A nanobody against the UPF0235 protein DW355_17300 of Betaproteobacteria faces a chemically mixed surface, where helices, strands and loops bring charged, polar and nonpolar groups together. The binder must cover the nonpolar ones while compensating the polar ones for any water it displaces. All structures and binding outcomes here are computed, and none has been measured.

Target sequence: MDRNPAQAHHAPAPSFLHPQKDGSVLVDIRVMPNASTTQIQGLFDGALAVRLHAPPVDGKANEALRIWLARTLGIPKSGVSLLHGTSARRKQLRVASQVATEADWAQLKVPGPSSSN

Starting nanobody: QVQLQESGGGLVQPGGSLRLSCAASGRTFRLYSMGWFRQAPGKGREFVASITRGGGITDYTDSVKGRFTISRDNAKNTMYLQMNNLKPEDTATYYCARIRTTVTGEYLVVNEHWGQGTQVTVSS

In silico complex, binder last:
Amino acid sequence: MDRNPAQAHHAPAPSFLHPQKDGSVLVDIRVMPNASTTQIQGLFDGALAVRLHAPPVDGKANEALRIWLARTLGIPKSGVSLLHGTSARRKQLRVASQVATEADWAQLKVPGPSSSN
Amino acid sequence: QVQLQESGGGLVQPGGSLRLSCAASGRTFRLYSMGWFRQAPGKGREFVASITRGGGITDYTDSVKGRFTISRDNAKNTMYLQMNNLKPEDTATYYCARIRTTVTGEYLVVNEHWGQGTQVTVSS
């Protein structure tokens, strides 16, 4: 049972994450396709900007994004679905409630300069 | 099945440095974000630093920023905490743990499993 948090930093959810009353989390992503590797680039208009390693074919790009998000959060692919933006660069994905509590949401933080130098 | 072993603590003068290590057994180290926590006598356990499983994102409690550096070597199943410019208020038992981070930034210790701890004492 993971109800016993250590003293932690608490902040409002990032602009691209929308916790829902039913326990699911919506994730806004702005996709930049045709990348050599998939990686977070930053924020774009409140969405998480992601360079996506996928062919520029809608079904393949959408599936690649869904798989990438699941792997990044450490949850099963079946817990991630595309909600909006099938043909758009701005997409909204849904992380189902039963896996949202198991996800490691820090993996979606926008990378800054390494503080370890 | 998973064991966490901290090492590298000791007695050091103010301004000194120590490097803590957290060695993990088992196959799952690289699958988790990791964190350092500390507990001074008579106080609760507090967050010190965290690092994502790929090492690309780190976080620190305010009192250690600029002085402590967290890192990890997934090939060696080991996480580190370089502690520089140590102060008496850094005196505590330091623990490592596998963590997850909630949507609101809360750190949860996976299965409530902690390492055994290593003592850091900063005293003249």

Residues are numbered sequentially along each chain, without an antibody numbering scheme. Each mutant is made from, and compared with, the best design so far, called the template.

## Ser33 to Ala

For Ser33 to Ala in CDR1, the prediction is that binding is sharply down. The serine hydrogen-bonds to target Asp104 and Gln107, whereas the mutant cannot be placed reliably on the target. Alanine lacks only the hydroxyl, which suggests that this group helps anchor the binder. Serine stays.

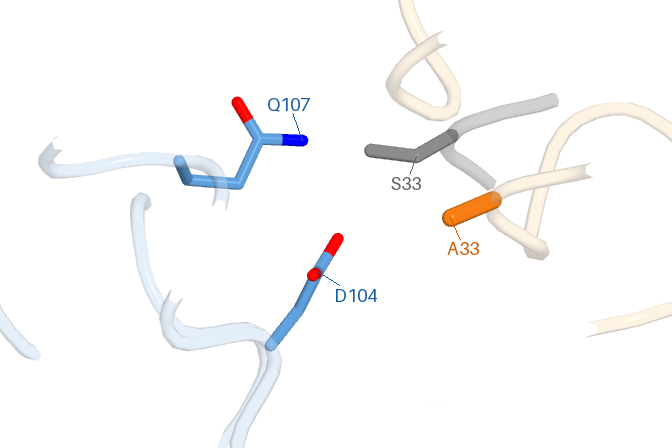
Ser33 to Ala beside target Asp104 and Gln107, with the old side chain gray, the new one orange and target residues blue. Each close-up shows one of several predicted models, with close polar atoms joined by dashes; only those that persist from model to model count as bonds in the text.

## Glu106 to Tyr

When Glu106 in CDR3 is changed to Tyr, predicted binding suffers. The glutamate only grazes target Pro5, Ala8, His9 and His10, yet the mutant has no dependable docked structure. Added bulk or lost charge may be responsible, though such light contacts do not settle the matter. The template is unchanged.

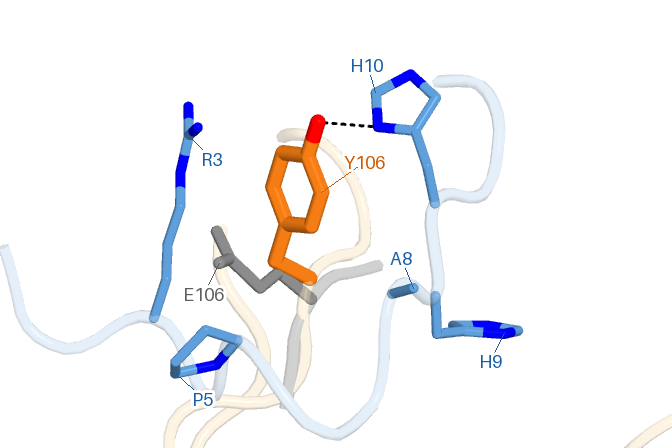
Glu106 to Tyr near target Arg3, Pro5, Ala8, His9 and His10.

## Thr101 to Arg

In modelled binding, Thr101 to Arg in CDR3 is neither a gain nor a loss. Both residues use their backbone to hydrogen-bond with target Asp104 and the backbone of target Trp105, and both rest against target Ala106. Backbone bonding probably explains the tolerance, even though arginine brings a positive charge near target Lys109. Threonine is retained.

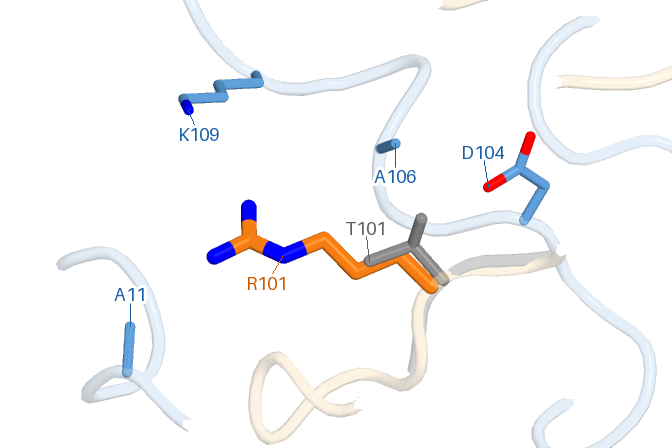
Thr101 to Arg with target Ala11, Asp104, Ala106 and Lys109.

## Thr102 to Ile

After Thr102 to Ile, the predicted interface is much less stable. This CDR3 threonine merely brushes target Trp105, but the mutant yields no trustworthy complex. Isoleucine keeps the branching while exchanging a hydroxyl for a larger nonpolar group, which might disturb the loop. The contacts alone do not explain the loss, and the replacement is dropped.

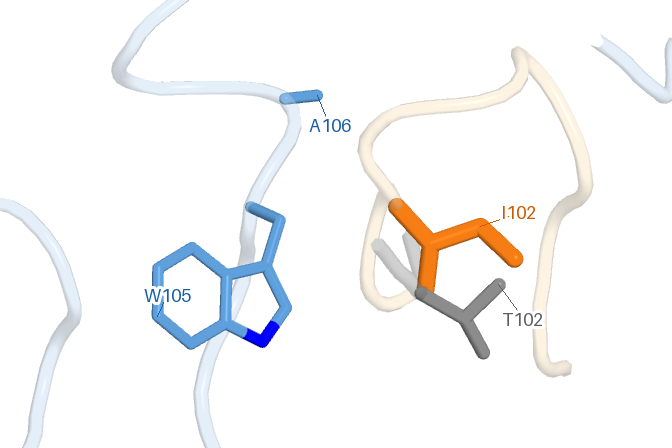
Thr102 to Ile, laid onto the template's pose, near target Trp105 and Ala106.

## Ser33 to Gln

With Ser33 changed to Gln, binding would probably be severely compromised. No reliable arrangement is found to succeed the one in which serine bonds to target Asp104 and Gln107. Glutamine can form hydrogen bonds, but its amide lies farther from the backbone, so polarity alone appears insufficient. Serine remains.

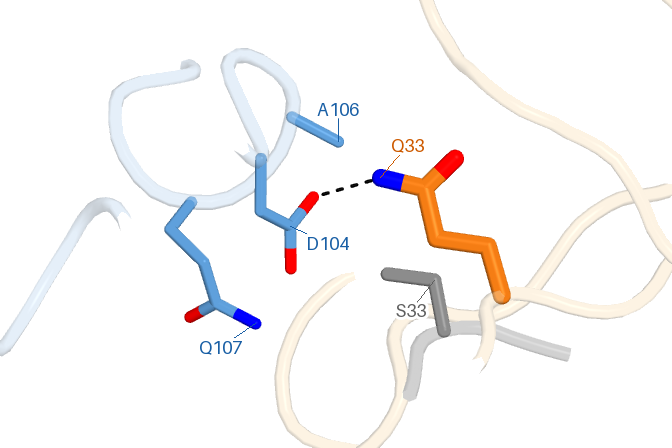
Ser33 to Gln with target Asp104, Ala106 and Gln107.

## Ser33 to Ile

Predicted affinity after Ser33 to Ile stands far below the template's, and the mutant is set aside. Isoleucine offers target Asp104 and Gln107 no side-chain hydrogen bond, and the docking is again uncertain. Taken together, the alanine, glutamine and isoleucine mutants suggest that this position needs to be both short and polar.

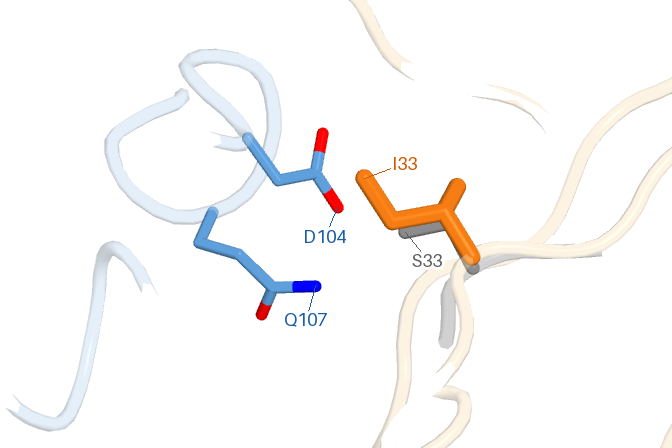
Ser33 to Ile, laid onto the template's pose, beside target Asp104 and Gln107.

## Thr52 to Tyr

For Thr52 to Tyr in CDR2, computed binding is far down. Threonine fits against target Ala106 and Gln107, while the mutant finds no convincing position on the target. An aromatic ring is probably too large for this close approach to the helix. Threonine is kept.

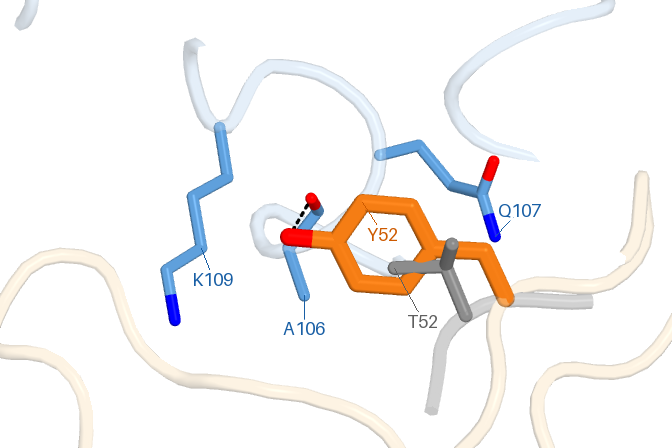
Thr52 to Tyr near target Ala106, Gln107 and Lys109.

## Ile57 to Val

When Ile57 in CDR2 is changed to Val, predicted binding improves. Both side chains lie against target Lys109, whose long hydrocarbon stem can accept a nonpolar neighbor. Valine is one carbon smaller and may fit more easily, although the unchanged contact gives no clear explanation. This mutant becomes the template.

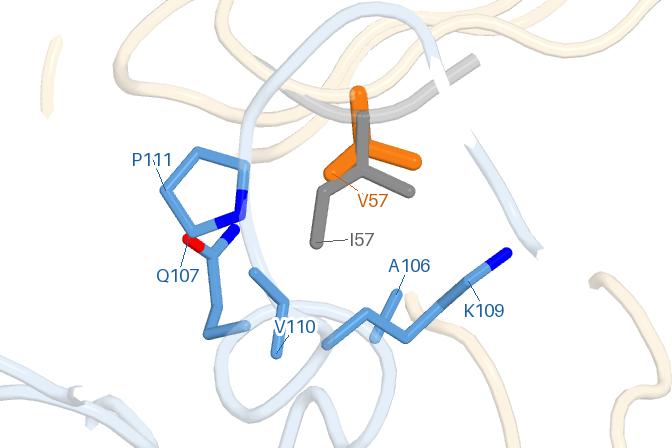
Ile57 to Val among target Ala106, Gln107, Lys109, Val110 and Pro111.

## Val103 to Phe

In modelled binding, Val103 to Phe in CDR3 is a step backward. Valine sits in a hydrophobic patch formed by target Leu17, Pro19, Val25 and Trp105, and phenylalanine touches the same residues. The ring gains no new partner and presumably suits the available space less well. The template keeps valine.

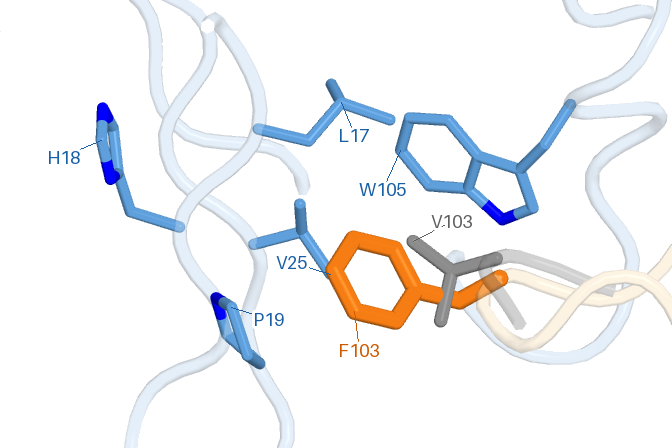
Val103 to Phe against target Leu17, His18, Pro19, Val25 and Trp105.

## Arg53 to Ser with Asp59 to Glu

After Arg53 to Ser and Asp59 to Glu, both in CDR2, the predicted interface is more stable. Arginine hydrogen-bonds to the backbone of target Arg71 and Thr72 and leans on Thr72 and Gln107. Serine gives up that reach and bonds to target Gln107 through both its backbone and its hydroxyl. Asp59 has no persistent partner in the template, whereas glutamate, one methylene longer, forms a salt bridge with target Lys109.

Elsewhere, binder Thr58 gains a hydrogen bond to the backbone of target Ser115, binder Glu106 settles against target His10, and binder Ser33 loses its bond to target Gln107. The benefit cannot be assigned to either replacement alone, and both enter the template.

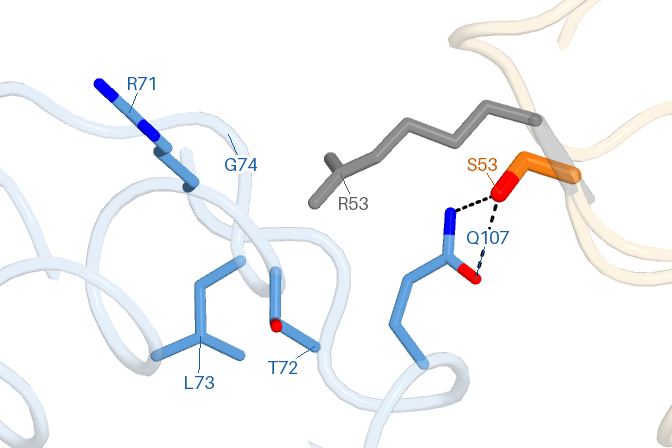
Arg53 to Ser with target Arg71, Thr72, Leu73, Gly74 and Gln107.

## Ser53 to Ala with Ile99 to Arg

With Ser53 changed to Ala and Ile99 to Arg, binding would probably be badly compromised. No credible complex emerges. Alanine removes the hydroxyl that bonds to target Gln107, while arginine puts a long, charged chain at a CDR3 position that only skims target Asp104. Either change could be responsible, and neither is carried forward.

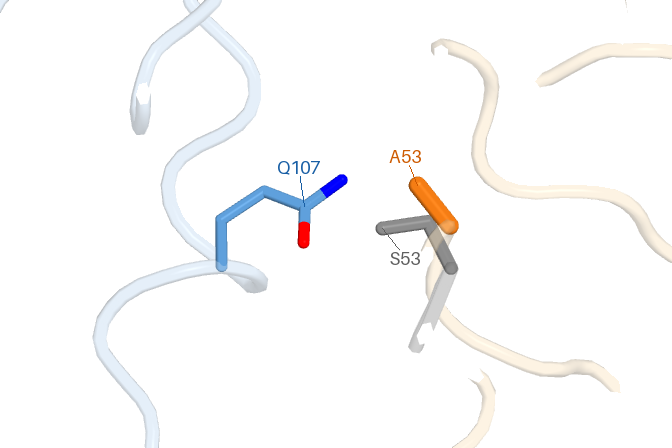
Ser53 to Ala beside target Gln107.

## Gly54 to Ser

Predicted affinity after Gly54 to Ser stands about level with the template's. Neither residue makes lasting contact with the target at this CDR2 position, so the added hydroxyl has no partner there. The bond from binder Thr58 to target Ser115 disappears without evident cost. Glycine stays.

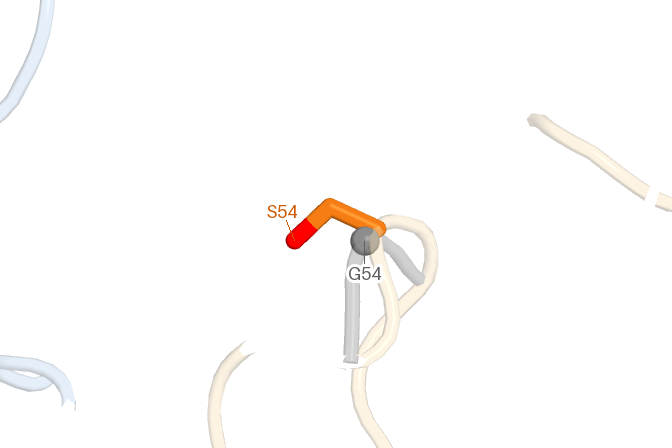
Gly54 to Ser, with no target residue close enough to be drawn.

## Gly55 to Asn

For Gly55 to Asn, also in CDR2, computed binding is essentially flat. Glycine has no regular partner, while asparagine hydrogen-bonds to the backbone of target Lys109. The link from binder Thr58 to target Ser115 is lost again. A new hydrogen bond need not bring a net gain, since it may only replace bonds to water. The template is unchanged.

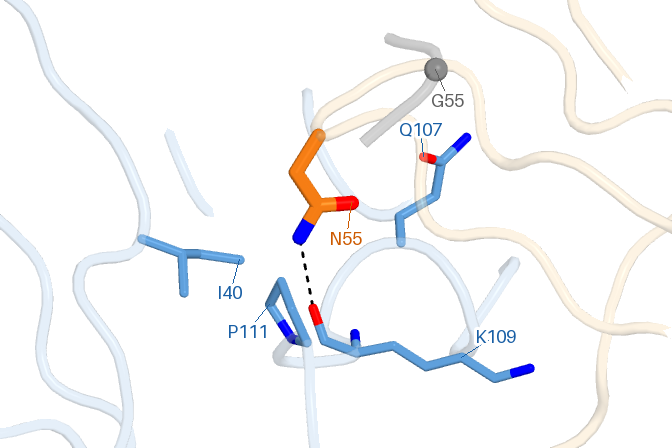
Gly55 to Asn, with the old binder laid onto the new pose, near target Ile40, Gln107, Lys109 and Pro111.

## Glu59 to Leu

When Glu59 is changed to Leu, predicted binding suffers. The salt bridge to target Lys109 gives way to a faint contact with target His9. Binder Thr58 also loses target Ser115, and binder Glu106 loses its hold on target His10. Since leucine is similar in size but uncharged, the result supports a role for the carboxylate. Glutamate is retained.

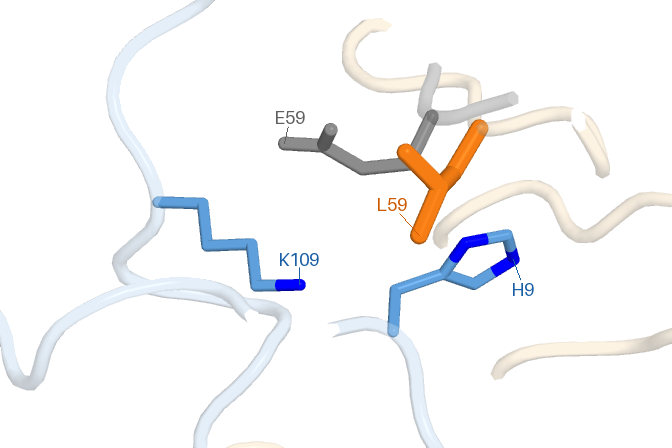
Glu59 to Leu with target His9 and Lys109.

## Val109 to Ile

In modelled binding, Val109 to Ile in CDR3 neither gains nor loses appreciably. Valine grazes target Asp2, and isoleucine extends this light contact to target Arg3 and Asn4. These polar neighbors probably offer little reward for an extra nonpolar carbon. Valine remains.

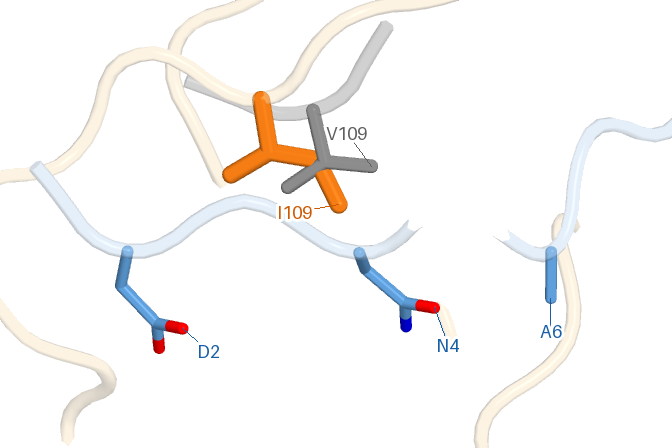
Val109 to Ile near target Asp2, Asn4 and Ala6.

## Leu108 to Ile

After Leu108 to Ile in CDR3, the predicted interface is more stable. Leucine has no sustained target contact, whereas isoleucine nestles against target Met1, although binder Glu106 loses its packing with target His10. The two residues are isomers, so moving the branch closer to the backbone may present a better shape to the nonpolar methionine. This mutant becomes the template.

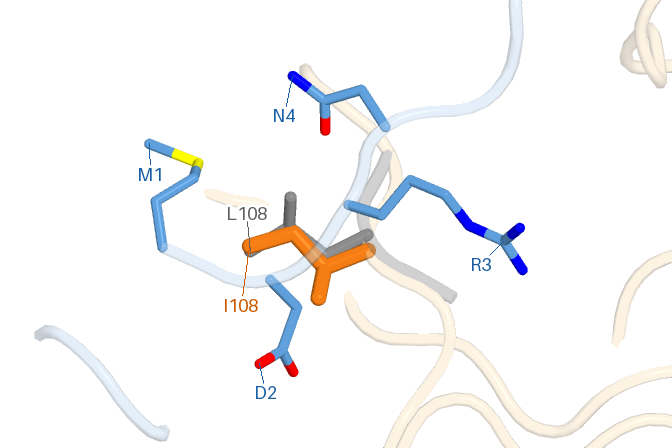
Leu108 to Ile with target Met1, Asp2, Arg3 and Asn4.

## The resulting design

The best design carries Arg53 to Ser, Ile57 to Val, Asp59 to Glu and Leu108 to Ile. Its interface is modelled with confidence, and it is predicted to bind far better than the starting nanobody.

Final sequence: QVQLQESGGGLVQPGGSLRLSCAASGRTFRLYSMGWFRQAPGKGREFVASITSGGGVTEYTDSVKGRFTISRDNAKNTMYLQMNNLKPEDTATYYCARIRTTVTGEYIVVNEHWGQGTQVTVSS

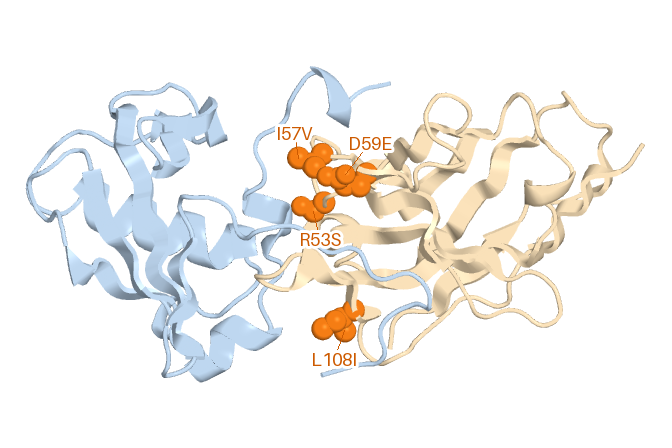
The whole final complex, with the target pale blue, the binder pale orange and the side chains that differ from the start as orange spheres.

## What the target asks of a binder

The predictions favor compact residues along the target's helical stretch around Asp104 to Gln107. Binder Ser33 offers a hydroxyl to Asp104, Thr52 fits against Ala106, and Ser53 bonds to Gln107. Binder Arg100 bonds to the backbone of target Thr101 and lies against Glu102 and Asp104, while binder position 101 works largely through its backbone. Target Lys109 is served by nonpolar packing from binder Val57 and an opposite charge from Glu59.

The favored hydrophobic contacts depend on fit more than bulk. Binder Val103 occupies the patch around target Trp105, and Ile108 meets target Met1. Binder Phe37 and Tyr107 cover target Pro5 and His9, although neither is tested by replacement.

The predictions argue against exchanging the serine at binder position 33, placing aromatic rings at 52, 103 or 106, putting isoleucine at 102, or removing the charge at 59. The replacements tried at 54, 55, 101 and 109 are tolerated but bring no predicted advantage.